The target was the ubiquitin-like modifier HUB1 from Saccharomycetales.

Target sequence: MIEVLVNDRLGKKIRVKCLEDDTVGDFKKVLSVQLGMQPSKIVLQKGGSVLKDHITLYDYEVHDNTNLELYYS

Starting nanobody, numbered sequentially: EVQLVESGGGVVQPGGSLRLSCAASGFTSPLYLDSWVRQAPGKGPEWVSSIYNVISRSYYADSVKGRFTISRDNSKNTLYLQMNSLRPEDTALYYCAREDLTPDGSTYKSSQGTLVTVSS

Computed backbone of the complex, before any changes:
Amino acid sequence: MIEVLVNDRLGKKIRVKCLEDDTVGDFKKVLSVQLGMQPSKIVLQKGGSVLKDHITLYDYEVHDNTNLELYYS
Amino acid sequence: EVQLVESGGGVVQPGGSLRLSCAASGFTSPLYLDSWVRQAPGKGPEWVSSIYNVISRSYYADSVKGRFTISRDNSKNTLYLQMNSLRPEDTALYYCAREDLTPDGSTYKSSQGTLVTVSS
Repeated sequence: MIEVLVNDRLGKKIRVKCLEDDTVGDFKKVLSVQLGMQPSKIVLQKGGSVLKDHITLYDYEVHDNTNLELYYS
Repeated sequence: EVQLVESGGGVVQPGGSLRLSCAASGFTSPLYLDSWVRQAPGKGPEWVSSIYNVISRSYYADSVKGRFTISRDNSKNTLYLQMNSLRPEDTALYYCAREDLTPDGSTYKSSQGTLVTVSS
């Protein structure tokens, strides 16, 4: 298990436990429960690039303690 | 009061199967991660498998993939580990753990453990 850090636009950090072979979609499902939101209402970025739901965290080079940016749609 | 009570351990021959159960009570978090962890005699703890309550995604250590299956019955608040094709190196104390994940942090509880012995 790894821990990924999600930063919102208000400076809050949310920690999410996962594996690198999770899809972004599965990761967003866990994150959305922590936020009290639907997965369709959140967008994740890494280095300015929007992460697509069907691609794995590993393929986006998301590892333990990687920071992702959270945006709302 | 949070409690985890495991059962189902015992002695089994190589190639055999066992099913472990872990009954939980006292937890109210909407998001938690349930895990099975094992500790062989003279060794440190080894993570075996985990499952979130909110998605149907299961996680396995490489050493048990294809042989072990984690599952959960939410109506009974019970975690299971189905162990098939057991090997002598699976001999360990097995315990379950729950991590309640809240915005302010997390809390962790573990059970006492049930012994699984795989030998001829």

All structures and effects described here were computed, not measured in experiments.

## Mutant 1: p.Tyr32Phe + p.Leu101Tyr

Neither binder Tyr32, in the CDR1 loop, nor Leu101, in CDR3, had a steady contact with HUB1. With both swapped, the binder was a far stronger predicted hit and became the working design. Phe32 still lacked a partner, while Tyr101 rested against target Gln34. The larger ring may have bridged a gap, though neither swap was tested alone.

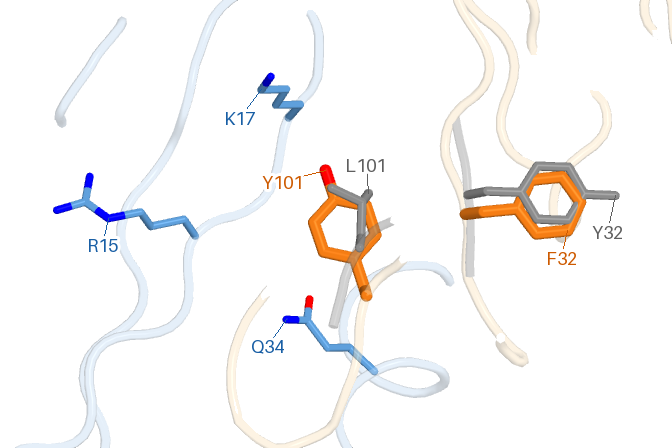
The p.Tyr32Phe + p.Leu101Tyr swaps, with old side chains gray, new ones orange, and target Arg15, Lys17 and Gln34 blue. The close-ups each come from a single predicted structure, whose polar contacts are dashed; some don't hold up in repeat predictions, and the text doesn't count them.

## Mutant 2: p.Pro30Arg + p.Ser58Thr

Binder Pro30, in CDR1, grazed target Val33, and Ser58, in CDR2, had no lasting contact. The pair strengthened predicted binding and was carried forward. Arg30 only brushed target Val33 and Gly36, and Thr58 gained nothing, so the contacts did not explain the improvement.

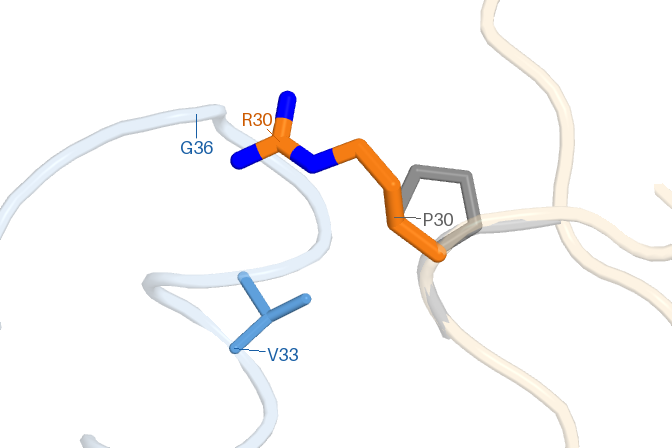
The p.Pro30Arg swap beside target Val33 and Gly36.

## Mutant 3: p.Tyr52Phe + p.Tyr59Arg

In the binder's CDR2 region, Tyr52 hydrogen-bonded to the backbone of target Lys17 and leaned on Val30. Binder Tyr59 lay against target Met1, Cys18, Leu19 and Asp22, hydrogen-bonding to the last. The computed effect of the swaps was very unfavorable, and both were dropped.

No reliable bound arrangement emerged. Phenylalanine lacks the hydrogen-bonding hydroxyl and arginine lacks the aromatic ring, so either could have been responsible.

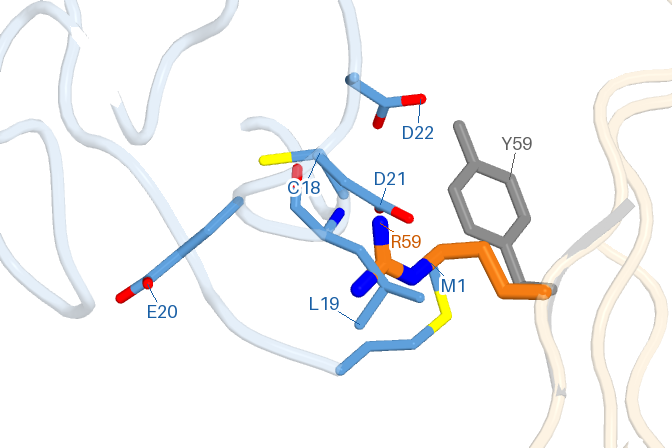
The p.Tyr59Arg swap laid onto the earlier design's pose, with target Met1, Cys18, Leu19 and Asp22.

## Mutant 4: p.Tyr59Arg + p.Tyr101Trp

Binder Tyr59 covered the target patch around Met1 and Asp22, while Tyr101 now only skimmed target Lys17 and Gln34. This variant was predicted to bind far worse and was set aside. It could not be placed with confidence. The recurrence of Arg59 hinted that a positive charge near target Asp22 was no substitute for the ring, but Trp101 may also have hurt.

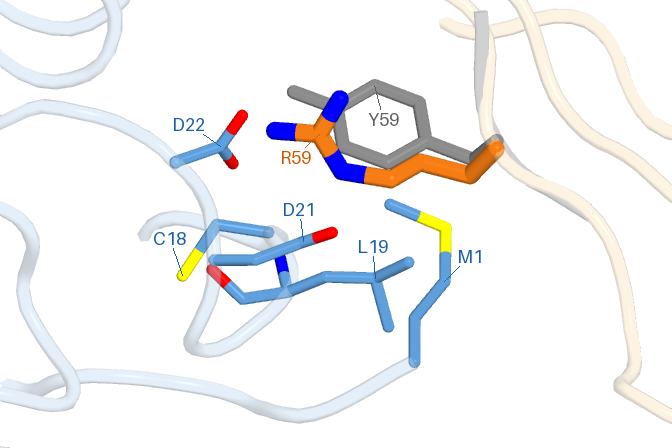
The p.Tyr59Arg swap overlaid on the earlier design's pose, near target Met1, Leu19, Asp21 and Asp22.

## Mutant 5: p.Tyr52Asn

Binder Tyr52 spanned a target strand and helix, reaching the Lys17 backbone and Val30. The swap sharply reduced modelled affinity, so tyrosine stayed. The complex was too uncertain to read contacts from. Asparagine can form hydrogen bonds, but was probably too short to reach that backbone or cover the valine.

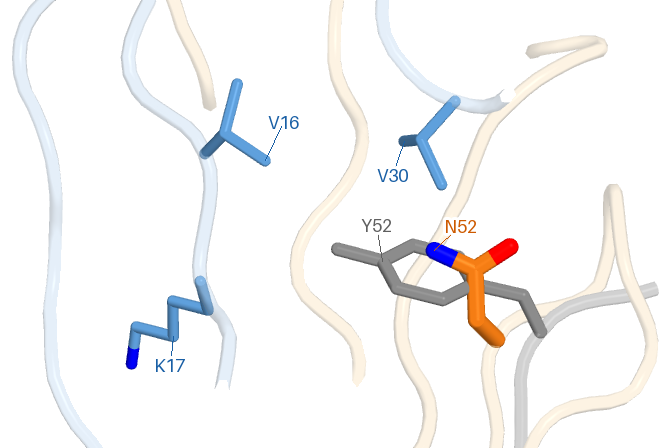
The p.Tyr52Asn swap with target Val16, Lys17 and Val30.

## Mutant 6: p.Arg30Tyr + p.Ser50Gly

Binder Arg30 brushed target Val33 and Gly36, and Ser50, at the base of CDR2, grazed target Met1. The mutant was a weaker predicted hit than the working design and was discarded.

Tyr30 settled against target Val33, while Gly50 lost touch with HUB1. Binder Leu31 shifted from target Val30 to Val33, Ile55 left target Lys29, and Lys65 gained a salt bridge to target Asp21. The lost packing may have outweighed the gains.

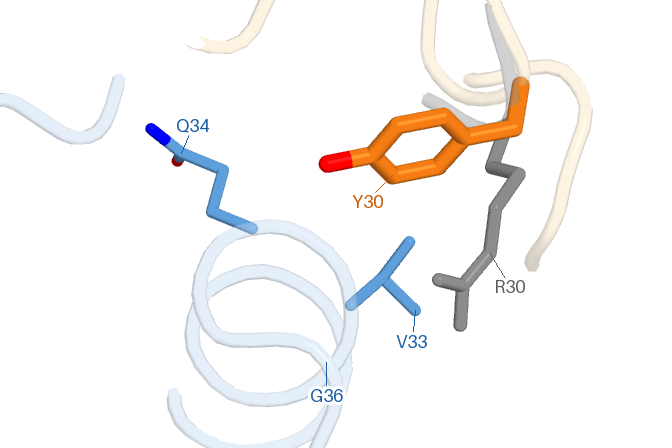
The p.Arg30Tyr swap near target Val33, Gln34 and Gly36.

## Mutant 7: p.Tyr59His

Binder Tyr59 contacted target Met1, Cys18, Leu19 and Asp22. Histidine greatly weakened predicted binding and was not kept. It preserved the hydrogen bond to Asp22 but no longer packed against that residue or Cys18, while binder Leu31 picked up target Val33. Tyrosine's broader ring therefore seemed to supply something the hydrogen bond alone could not.

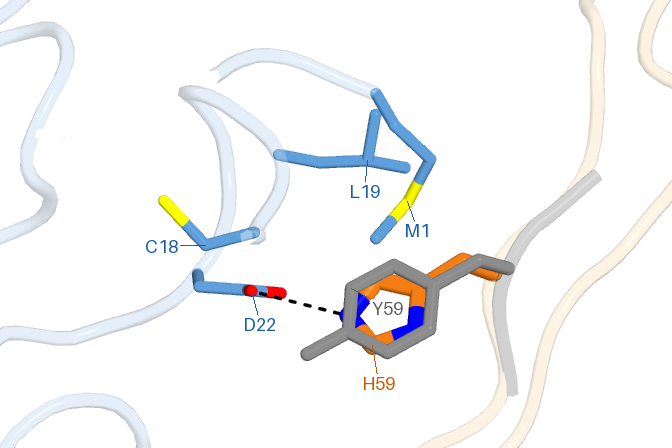
The p.Tyr59His swap with target Met1, Cys18, Leu19 and Asp22.

## Mutant 8: p.Val54Gly

Binder Val54, in CDR2, sat against Val33 on the target helix. The swap's computed effect was strongly unfavorable, and valine remained. Gly54 made no steady contact, binder Leu31 and Ile55 lost target Val30 and Lys29 respectively, and binder Glu99 ended up near the like-charged target Glu3. Removing a hydrophobic side chain and loosening the loop probably unsettled the wider interface.

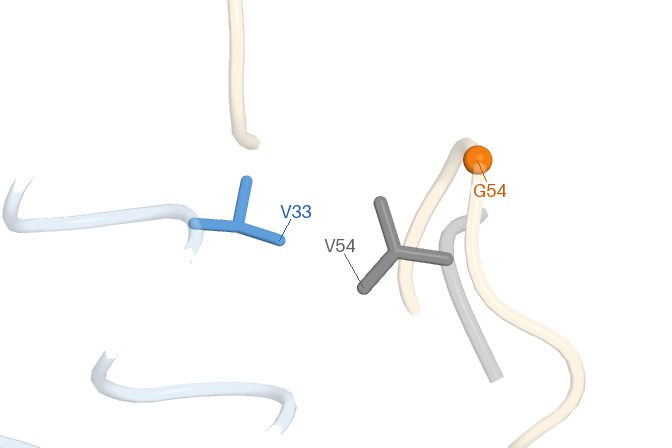
The p.Val54Gly swap beside target Val33.

## Mutant 9: p.Ile55Gly + p.Pro103Gly

Binder Ile55 pressed against target Lys29 and Val30, whereas Pro103, in CDR3, had no stable partner. The variant was expected to bind much worse and went no further. Gly55 lost the helix contacts, and Gly103 only skimmed target Lys12 and Gln34. Lost packing was a plausible cause, as was extra flexibility in either loop.

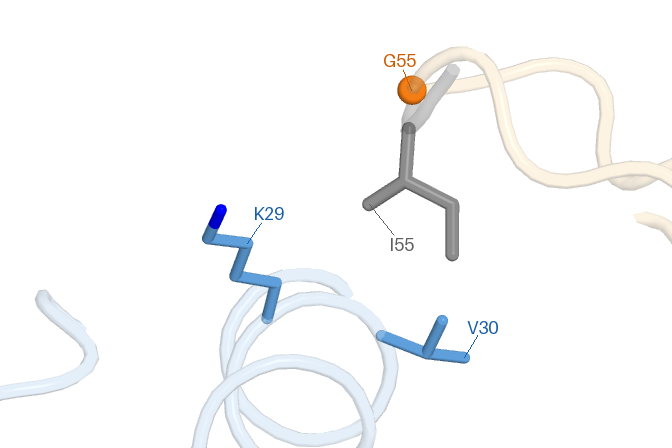
The p.Ile55Gly swap with target Lys29 and Val30.

## Mutant 10: p.Tyr101Leu + p.Thr107Ser

In the binder's CDR3, Tyr101 lightly touched target Lys17 and Gln34, and Thr107 made no steady contact. The pair caused a large drop in predicted affinity and was rejected. Leu101 just reached Gln34, Ser107 found no partner, and binder Leu31 lost target Val30. Together with the first mutant, this suggested a preference for tyrosine at 101, without isolating it.

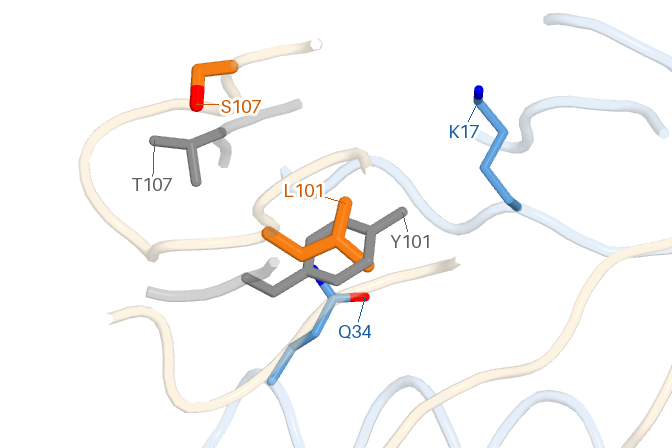
The p.Tyr101Leu + p.Thr107Ser swaps with target Lys17 and Gln34.

## Mutant 11: p.Ser50Asn + p.Glu99Asp

Binder Ser50 grazed target Met1, and Glu99, in CDR3, formed a salt bridge with target Lys17. This was a far weaker predicted hit, leaving the working design unchanged. No trustworthy binding geometry was found. The shorter aspartate might have strained the salt bridge, or the bulkier asparagine might have crowded the Met1 site.

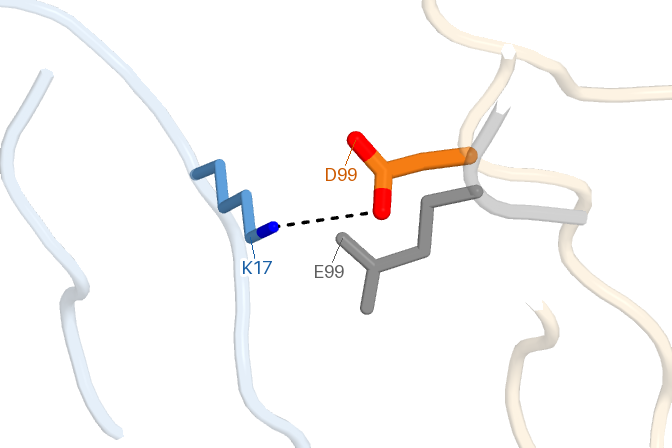
The p.Glu99Asp swap beside target Lys17.

## Mutant 12: p.Ile55Leu

Binder Ile55 rested on Lys29 and Val30 of the target helix. Leucine strengthened predicted binding and joined the working design. It kept those contacts and added target Asp26, while binder Tyr52 gained packing against target Lys17. Moving the side chain's branch farther from the backbone apparently gave a better fit at the same size.

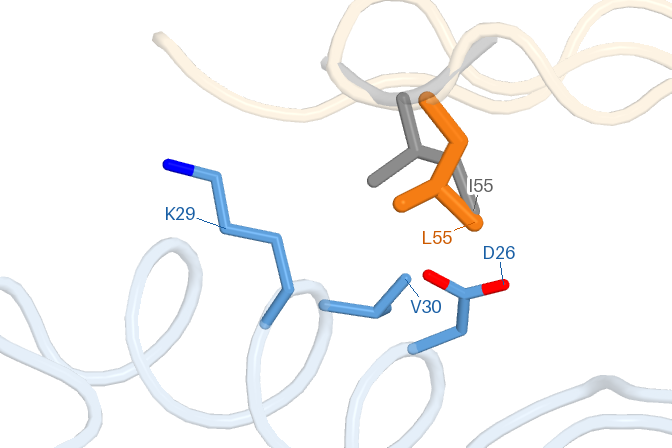
The p.Ile55Leu swap with target Asp26, Lys29 and Val30.

## Mutant 13: p.Ser50Asn

Binder Ser50 now sat snugly against target Met1. On its own, asparagine had a very unfavorable computed effect, so serine stayed. Asn50 barely reached Met1, and binder Tyr59 lost its packing against target Asp22. The larger side chain probably disturbed this corner, and could have accounted for mutant 11 without any harm from Asp99.

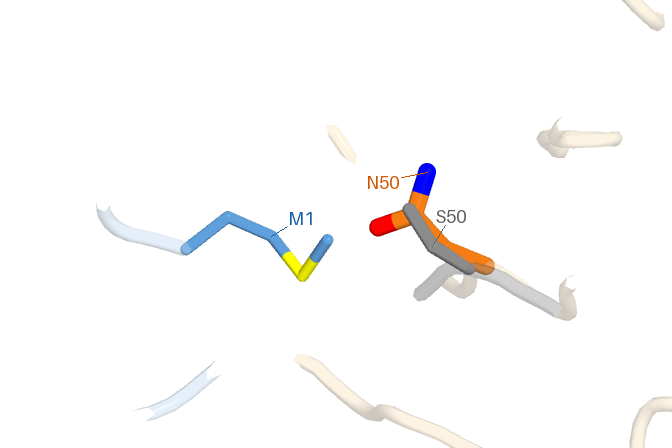
The p.Ser50Asn swap beside target Met1.

## Mutant 14: p.Tyr59Ala + p.Gly105Tyr

Binder Tyr59 still covered target Met1, Cys18, Leu19 and Asp22, while Gly105, in CDR3, brushed target Gln34. The variant was predicted to bind far worse and was dropped.

Ala59 retained only Met1 and Leu19, and Tyr105 made no lasting contact. Binder Arg57 traded its salt bridge with target Asp21 for contact with Leu19, and binder Val54 gained target Val30. Losing the ring at 59 likely hurt, consistent with the histidine result, though Tyr105 may have contributed.

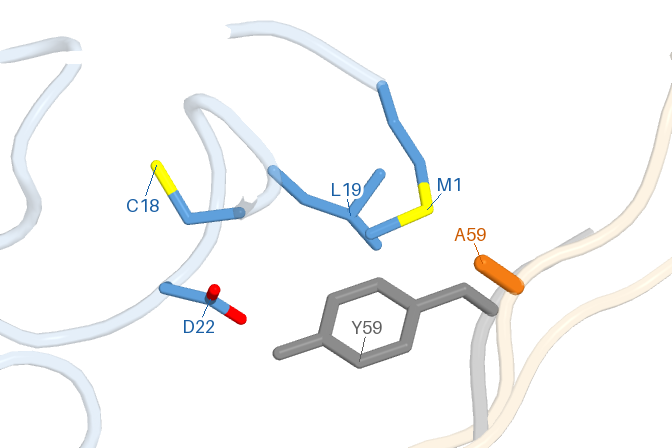
The p.Tyr59Ala swap with target Met1, Cys18, Leu19 and Asp22.

## Mutant 15: p.Leu31Ile + p.Tyr52Val

Binder Leu31, in CDR1, lay along target Val30, Val33 and Gln34, while Tyr52 held target Lys17 and Val30. The swaps greatly reduced modelled affinity, and neither was retained. The binder's placement was uncertain. Valine could not supply tyrosine's hydrogen bond or reach, a likely liability, but the effect of Ile31 could not be separated.

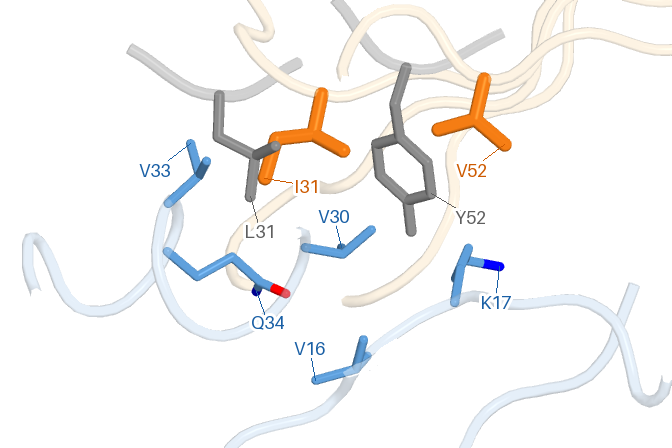
The p.Leu31Ile + p.Tyr52Val swaps with target Lys17, Val30, Val33 and Gln34.

## Mutant 16: p.Tyr101Arg + p.Thr102Gln

Binder Tyr101 leaned on target Gln34, and Thr102 made a backbone hydrogen bond to that residue. The mutant was a much weaker predicted hit and was not adopted.

Arg101 kept Gln34, formed a salt bridge with target Glu3 and hydrogen-bonded to the backbone of target Arg15, but came close to the positive target Lys17. Gln102 only grazed Gln34, which binder Pro103 now contacted. Charge repulsion and the lost hydrogen bond may have outweighed the new interactions.

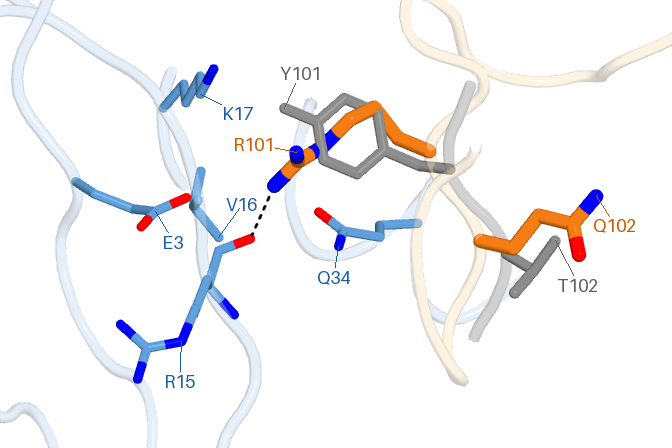
The p.Tyr101Arg + p.Thr102Gln swaps with target Glu3, Arg15, Lys17 and Gln34.

## What HUB1 wanted from a binder

The best design was mutant 12, carrying p.Pro30Arg + p.Tyr32Phe + p.Ile55Leu + p.Ser58Thr + p.Leu101Tyr. It had a confidently modelled interface and was predicted to bind far better than the starting nanobody.

Final sequence: EVQLVESGGGVVQPGGSLRLSCAASGFTSRLFLDSWVRQAPGKGPEWVSSIYNVLSRTYYADSVKGRFTISRDNSKNTLYLQMNSLRPEDTALYYCAREDYTPDGSTYKSSQGTLVTVSS

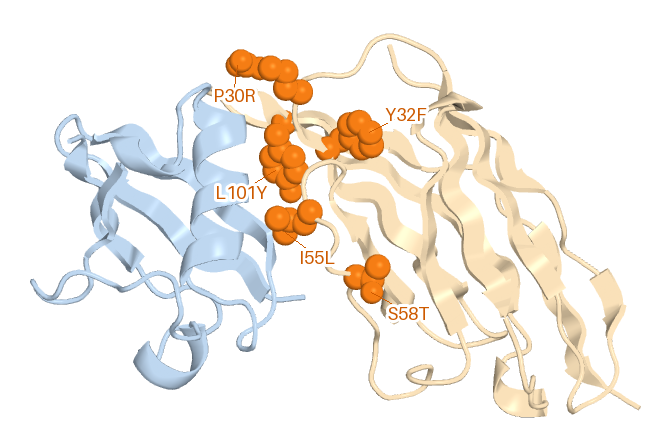
The final complex, with HUB1 pale blue, the binder pale orange and side chains that differ from the start as orange spheres.

The predictions favored tyrosines at binder positions 52 and 59, combining ring packing with hydrogen bonds to the target's Lys17 backbone and Asp22. They also favored hydrophobic Leu31, Val54 and Leu55 along the target helix, and a small Ser50 joining Leu33 and Trp47 around target Met1. Tyrosine appeared preferable at 101, beside target Gln34, though only paired swaps supported this. Complementary charges completed the modelled interface: binder Arg57 with target Asp21 and Asp22, Glu99 with target Lys17, and Asp104 with target Lys12.

The predictions argued against shrinking Tyr52 or Tyr59, stripping helix-facing side chains to glycine, or putting asparagine at 50. More tentatively, they disfavored a positive charge beside target Lys17, even one that brought new contacts.